Mutating a nanobody against the ribonuclease P protein of Nitrosospira multiformis

The target is the protein component of ribonuclease P, the enzyme that trims precursor transfer RNAs, from Nitrosospira multiformis. The site combines a strand near the start of the sequence shown with the helix at its end.

Target sequence: MLQVFAKPNGLLHSRLGLIVAGKIERLAVNRNRVKRVLREVFRARQEDMAGLDLVMRLRCRASDRSPVQLADEARRLMIRLQQCRE

Starting nanobody: QVQLVESGGSLVQPGGSLRLSCAASGRTSSLNTIGWFRQAPGKEREFVAAIYTRSGRTNYADSAKGRFTLSRDNTKNTVYLQMNSLKPDDTAVYYCAASEEIIVDPTPDAEYYWGQGTQVTVSS

Backbone model:
């Protein structure tokens, strides 16, 4: 379970922030694994997001799910974000 | 600094209609998401509907689809929630909420400016 939100930045590129709280994922190795998956999803669509500062916040423990499910959810939310913008 | 003032809450009979208004003032040009939440007695605050100010697209909770319509008057910085076919389960305090961020699938735990709330009661 992810939340995605964004703010216009006035720039020609996009920036990513990640919120993976210790109360959601207690082990640092798991937090870093989540962050790595999310950074890769963002990088793949980075040019499409120009002009936005994006934040992805983890709402539920991701270690109970496959990395593919996490990546797929992140991709879907980025597509919805673009639709909210345009 | 943004202020939100709701109006239009009332007592109506089942099957009736109401239109809620949310007037925004202050630095309203920075708002990217404006919408409505509601809270029934003994329940958690829940999402009802939102409009994204840049695209004009709307997002409705399942309980609202087909019965509620959210619209915006850009010249007055006012958002309207037209509620039709009201049911007793729609009884709640309705809160206007706004954010400077584009919030995909809004939830009550995101950061919003909140209005004071307006009571809607659906009863015979």

Numbering runs sequentially along each chain, without an antibody scheme. Every structure and binding effect here is a model's prediction, and none has been measured.

At the start, the nanobody's CDR3 loop runs along target residues 3 to 7 and touches Arg80 and Leu81 on the helix, while CDR2 meets the helix end around Cys84. Each design mutates the baseline, the best sequence so far, and is compared with it.

Ile102→Gly, in CDR3, makes the modelled interaction much weaker, and the model cannot place the nanobody reliably. The isoleucine packs against target Leu81 while its backbone hydrogen bonds to target Ala6. Glycine probably costs both the hydrophobic contact and some of the stiffness that holds this backbone in position.

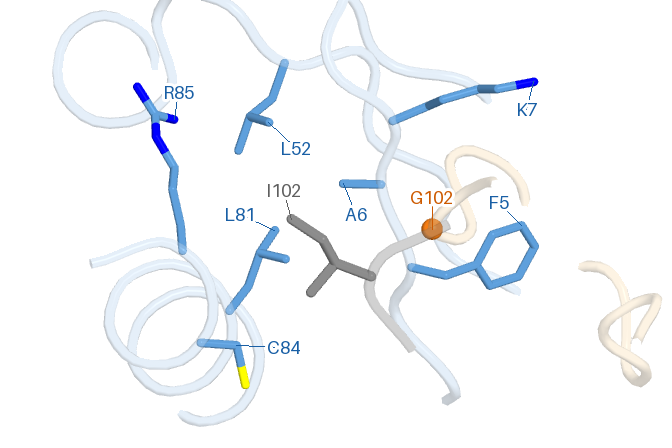
Ile102→Gly laid onto the earlier pose near target Ala6 and Leu81, with the old side chain gray, the new residue orange and target residues blue. These views use one predicted model apiece and draw its polar contacts as dashes; the text follows the consensus of the predictions, so the two can differ.

With Ile102→Val, computed binding goes down. Valine keeps the backbone bond to target Ala6 and still reaches Leu81. It is one carbon shorter, so it presumably fills the space between strand and helix less completely.

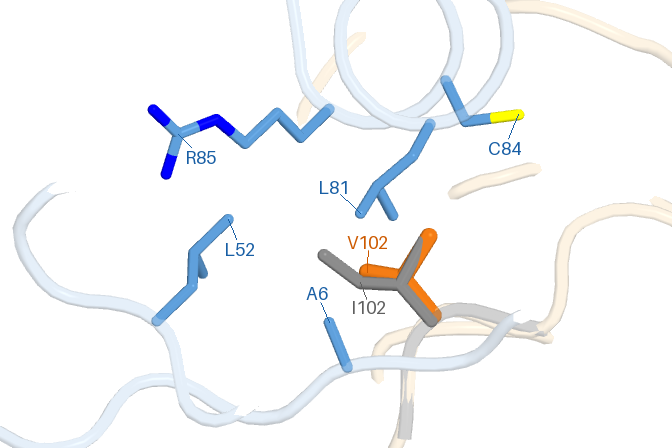
Ile102→Val among target Ala6, Leu52 and Leu81.

Ile102→Lys has a strongly negative predicted effect, leaving no trustworthy pose. A charged amine is likely a poor substitute for the hydrocarbon resting on target Leu81, especially with target Arg85 nearby. Ile102 stays.

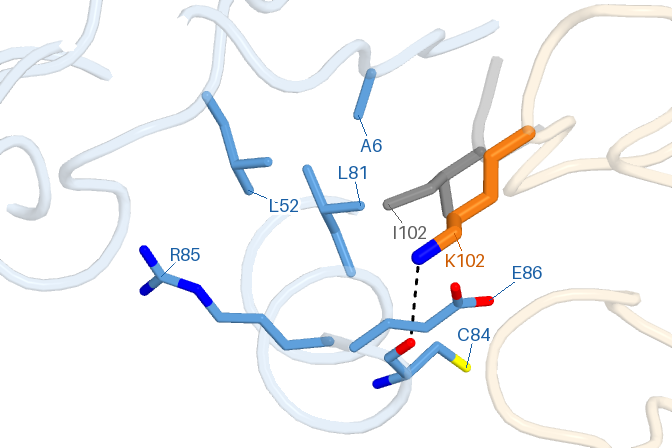
Ile102→Lys near target Ala6, Leu81 and Arg85.

Asn32→Glu, in CDR1, strengthens the modelled interaction. Asparagine only grazes target Pro8, whereas the longer glutamate lies against it. No salt bridge appears, so the gain may come from extra reach toward the proline ring. Glu32 joins the baseline.

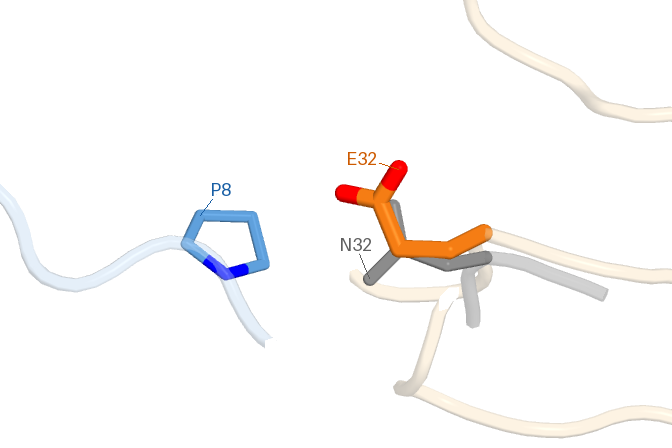
Asn32→Glu beside target Pro8.

For Tyr52→Trp, in CDR2, the predicted effect is negative. Both rings sit against target Cys84, and binder Val104 even adds a contact with target Leu77. The contacts do not explain the loss, though the broader indole may fit the helix end less well.

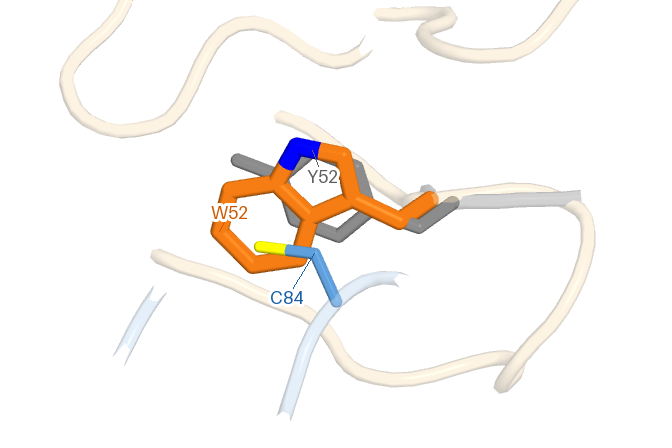
Tyr52→Trp beside target Cys84.

Tyr52→Val sends computed binding sharply down. Valine still touches target Cys84, but its surroundings rearrange. Binder Ser55 and Arg57 close in on that cysteine and binder Asn59 hydrogen bonds to target Arg80, while binder Ile102 loses its contact with Cys84 and Val104 its packing on target Val4. The tyrosine may help seat both loops, and it stays.

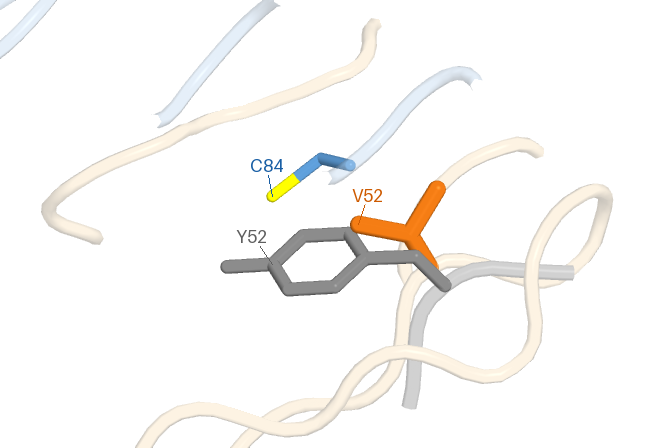
Tyr52→Val beside target Cys84.

After Ser55→Asp, also in CDR2, the modelled interaction is far weaker, with no dependable placement on the target. Serine hydrogen bonds to the backbone of target Cys84 and lies against Glu86. Aspartate cannot normally donate a side-chain hydrogen bond, and its charge probably clashes with that glutamate.

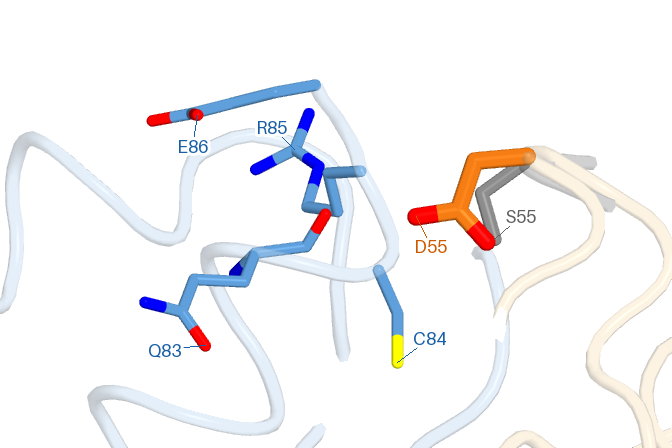
Ser55→Asp near target Cys84 and Glu86.

Glu101→Tyr, in CDR3, raises computed binding. Glutamate rests on target Phe5, while tyrosine spreads over Phe5, Ala6 and Lys7. An aromatic ring plausibly covers this phenylalanine and the hydrocarbon stem of the lysine better than a carboxylate does. Meanwhile, binder Arg57 shifts from target Gln83 to Glu86, and binder Ile102 slips off target Cys84. Tyr101 is carried forward.

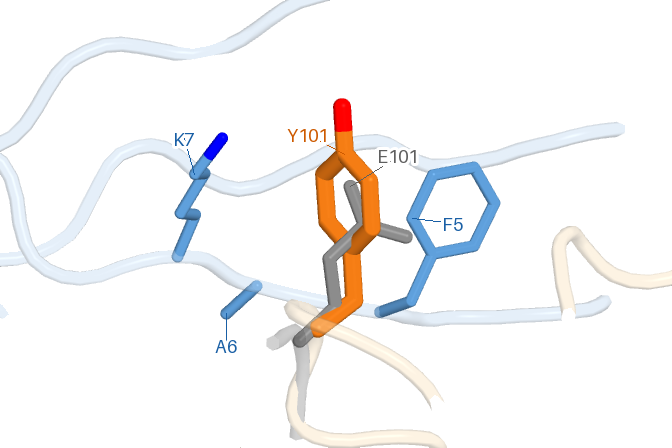
Glu101→Tyr along target Phe5, Ala6 and Lys7.

Val104→Pro, in CDR3, leaves the modelled interaction about the same. Proline has no amide hydrogen, and both the backbone bond and the packing with target Val4 disappear. It keeps contact with target Arg80 and Leu81, and binder Ile102 returns to target Cys84. These changes may offset each other, and the baseline keeps valine.

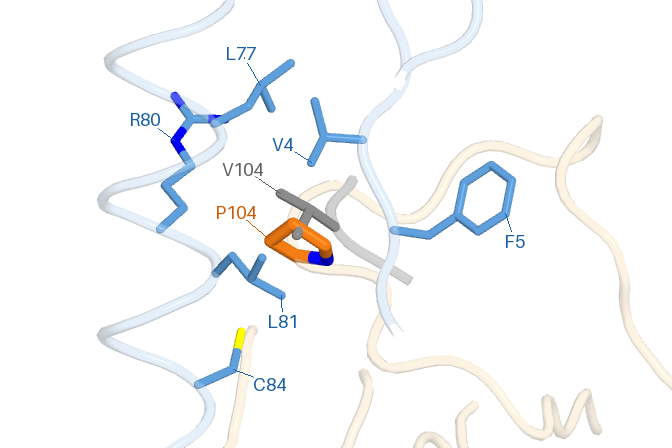
Val104→Pro between target Val4, Arg80 and Leu81.

Ile102→Lys, now on the baseline carrying Glu32 and Tyr101, makes computed binding fall steeply, again without a credible pose. Here isoleucine packs against target Leu81 and Arg85 and keeps its backbone bond to Ala6. The gains elsewhere apparently cannot pay for a positive charge in this spot.

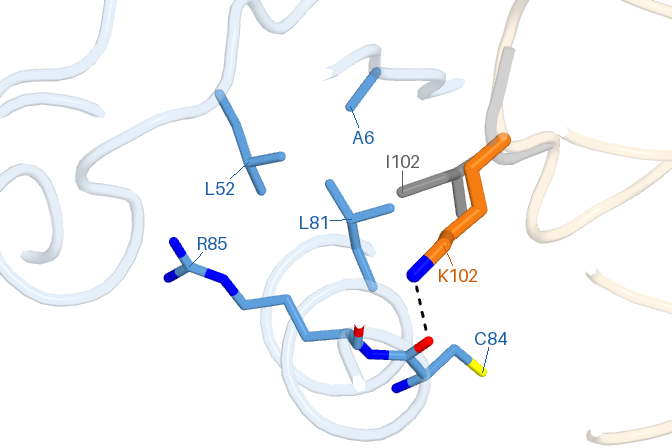
Ile102→Lys near target Leu52, Leu81 and Arg85.

The predicted effect of Ala110→Phe, later in CDR3, is positive. Alanine scarcely reaches target Gln3, but phenylalanine packs against target Phe5, which binder Tyr101 also touches. This aromatic contact seems to outweigh two losses: the salt bridge from binder Asp109 to target Arg57, and the packing of binder Thr107 on target Arg59. Phe110 enters the baseline.

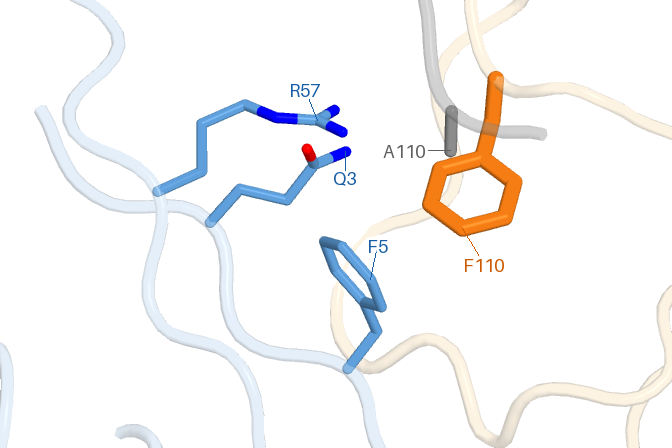
Ala110→Phe near target Gln3, Phe5 and Arg57.

Arg54→Trp, in CDR2, barely moves computed binding. Arginine brushes target Pro8, whereas tryptophan lies against target Arg85. Binder Arg57 gains a hydrogen bond to the backbone of target Glu86, binder Glu111 gains a salt bridge to target Arg57, and binder Ser55 loses its contact with Glu86. The new contacts bring no net predicted benefit, so Arg54 stays.

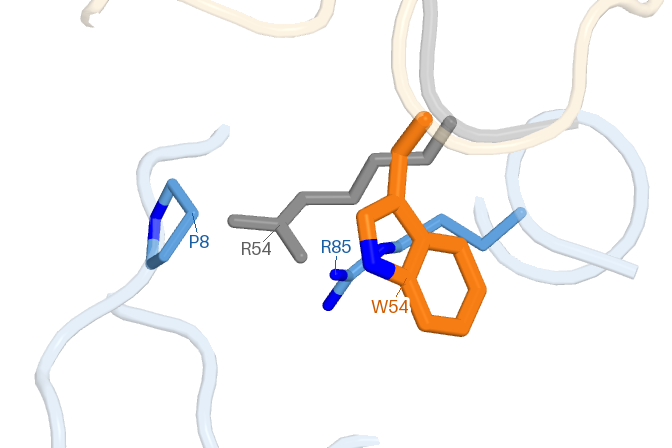
Arg54→Trp near target Pro8 and Arg85.

With Val104→Pro on the baseline that includes Phe110, the modelled interaction gets stronger. The backbone bond to target Val4 is lost again, but this time proline packs on Val4 as well as Arg80 and Leu81. Binder Arg54, Ile102 and Asp105 gain contacts with target Pro8, Cys84 and Leu77, respectively, while binder Ser55 leaves target Glu86 and Ile102 leaves target Arg85.

Phe110 is the only sequence difference from the earlier proline design, so it may favor a loop shape that the rigid ring then stabilizes. A neutral mutation can become useful once its surroundings change. Pro104 is kept.

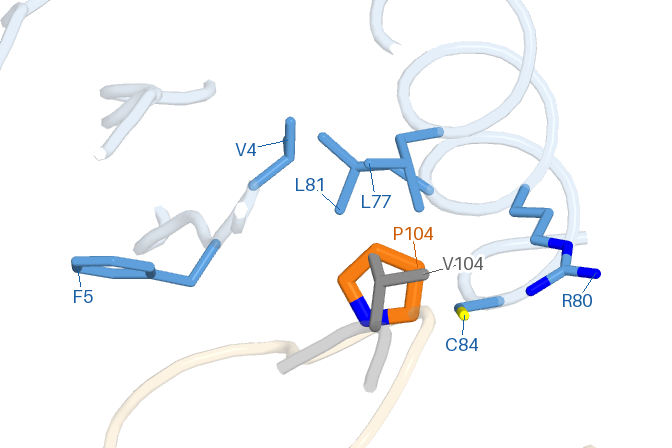
Val104→Pro beside target Val4, Leu77, Arg80 and Leu81.

Arg57→Gly, in the binder's CDR2, has essentially no predicted effect. Arginine rests against target Glu86, and glycine makes no lasting contact. Despite the opposite charges, this pairing at the edge of the site seems to contribute little. The baseline is unchanged.

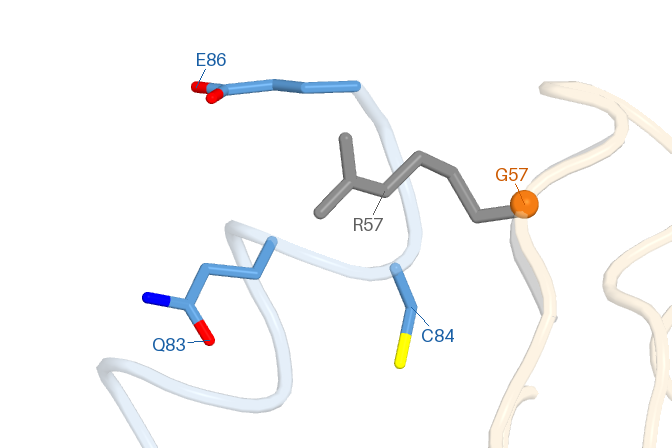
Binder Arg57→Gly near target Gln83, Cys84 and Glu86.

Computed binding holds steady with Ile103→Leu, in CDR3. Isoleucine only skims target Val4 and Phe5, while leucine packs against Phe5. With binder Tyr101 and Phe110 already on that ring, further coverage may add little. Ile103 remains.

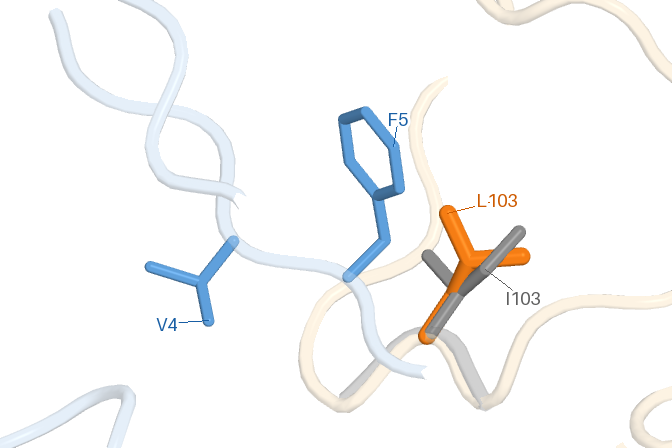
Ile103→Leu beside target Val4 and Phe5.

Thr107→Ile, also in CDR3, leaves the modelled interaction much as it is. Threonine's hydrogen bond to target Gln3 gives way to packing on Gln3 and Arg59. Binder Phe110 also reaches Gln3, while binder Asp109 loses its backbone hydrogen bond to it. Polar and nonpolar contacts appear to trade evenly here, and threonine is retained.

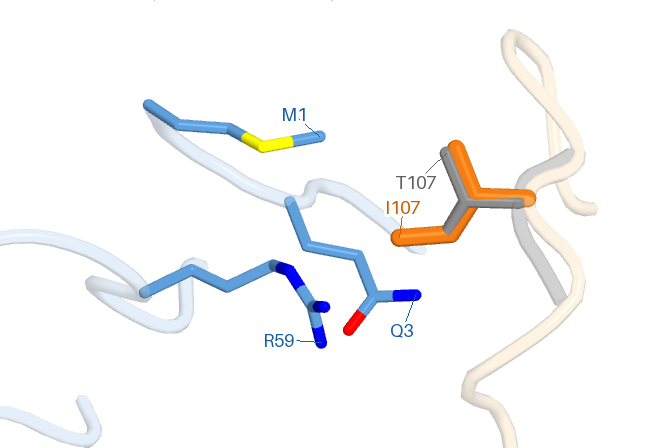
Thr107→Ile near target Gln3 and Arg59.

Pro104→Trp weakens the modelled interaction greatly. Proline nestles among target Val4, Arg80 and Leu81, but tryptophan keeps only Arg80 and reaches toward Cys84. Next door, binder Asp105 loses its salt bridge to Arg80 and its contact with target Leu77, and binder Ser55 replaces binder Arg57 against target Glu86. The indole is probably too large for a space that accepts valine or proline. Pro104 stays.

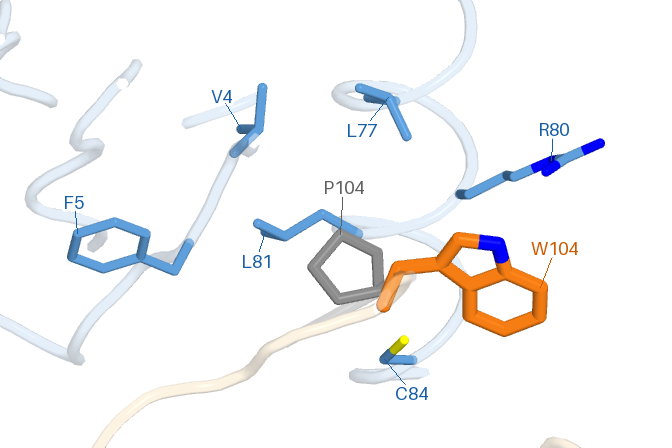
Pro104→Trp among target Val4, Arg80, Leu81 and Cys84.

With Tyr52→Ser, computed binding drops. Serine still touches target Cys84, binder Arg57 loses target Glu86, and binder Asp109 gains a hydrogen bond to target Gln3. Larger and smaller replacements all keep the cysteine contact yet fare worse, which suggests that tyrosine's particular shape matters. It remains in place.

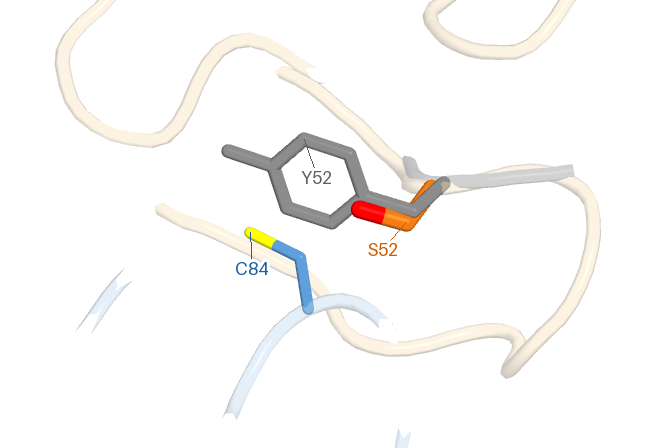
Tyr52→Ser beside target Cys84.

The best design overall carries Asn32→Glu, Glu101→Tyr, Val104→Pro and Ala110→Phe. Its computed binding is far above that of the starting nanobody, and its interface is predicted with confidence.

Final nanobody: QVQLVESGGSLVQPGGSLRLSCAASGRTSSLETIGWFRQAPGKEREFVAAIYTRSGRTNYADSAKGRFTLSRDNTKNTVYLQMNSLKPDDTAVYYCAASEYIIPDPTPDFEYYWGQGTQVTVSS

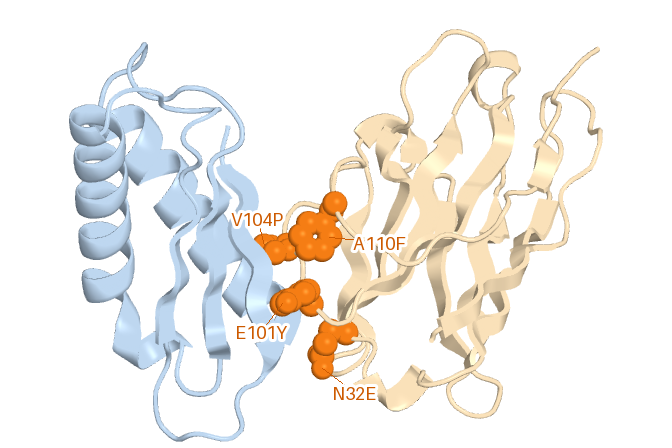
The final complex, with the target pale blue, the binder pale orange and side chains that differ from the start shown as orange spheres.

For this target, the predictions favor a CDR3 that fits closely between the strand and the helix. Binder position 102 prefers isoleucine, packed against target Leu81 with its backbone bonded to Ala6. Position 104 suits a compact nonpolar residue among target Val4, Arg80 and Leu81, with proline preferred once Phe110 is present. Aromatic side chains at binder positions 101 and 110 cover target Phe5, and glutamate at 32 reaches target Pro8. At the helix end, the predictions favor binder Tyr52 against target Cys84 and the small, neutral Ser55 bonded to that residue's backbone.

Salt bridges join binder Glu100, Asp105, Asp109 and Glu111 to target Lys7, Arg80, Arg59 and Arg57, respectively, although no design tests these acidic residues directly. Binder positions 54, 57, 103 and 107 each tolerate the one replacement tried. The predictions argue against shrinking position 102 or giving it a positive charge, placing an acid at 55, crowding 104 with a bulky ring, or exchanging Tyr52 for tryptophan, valine or serine.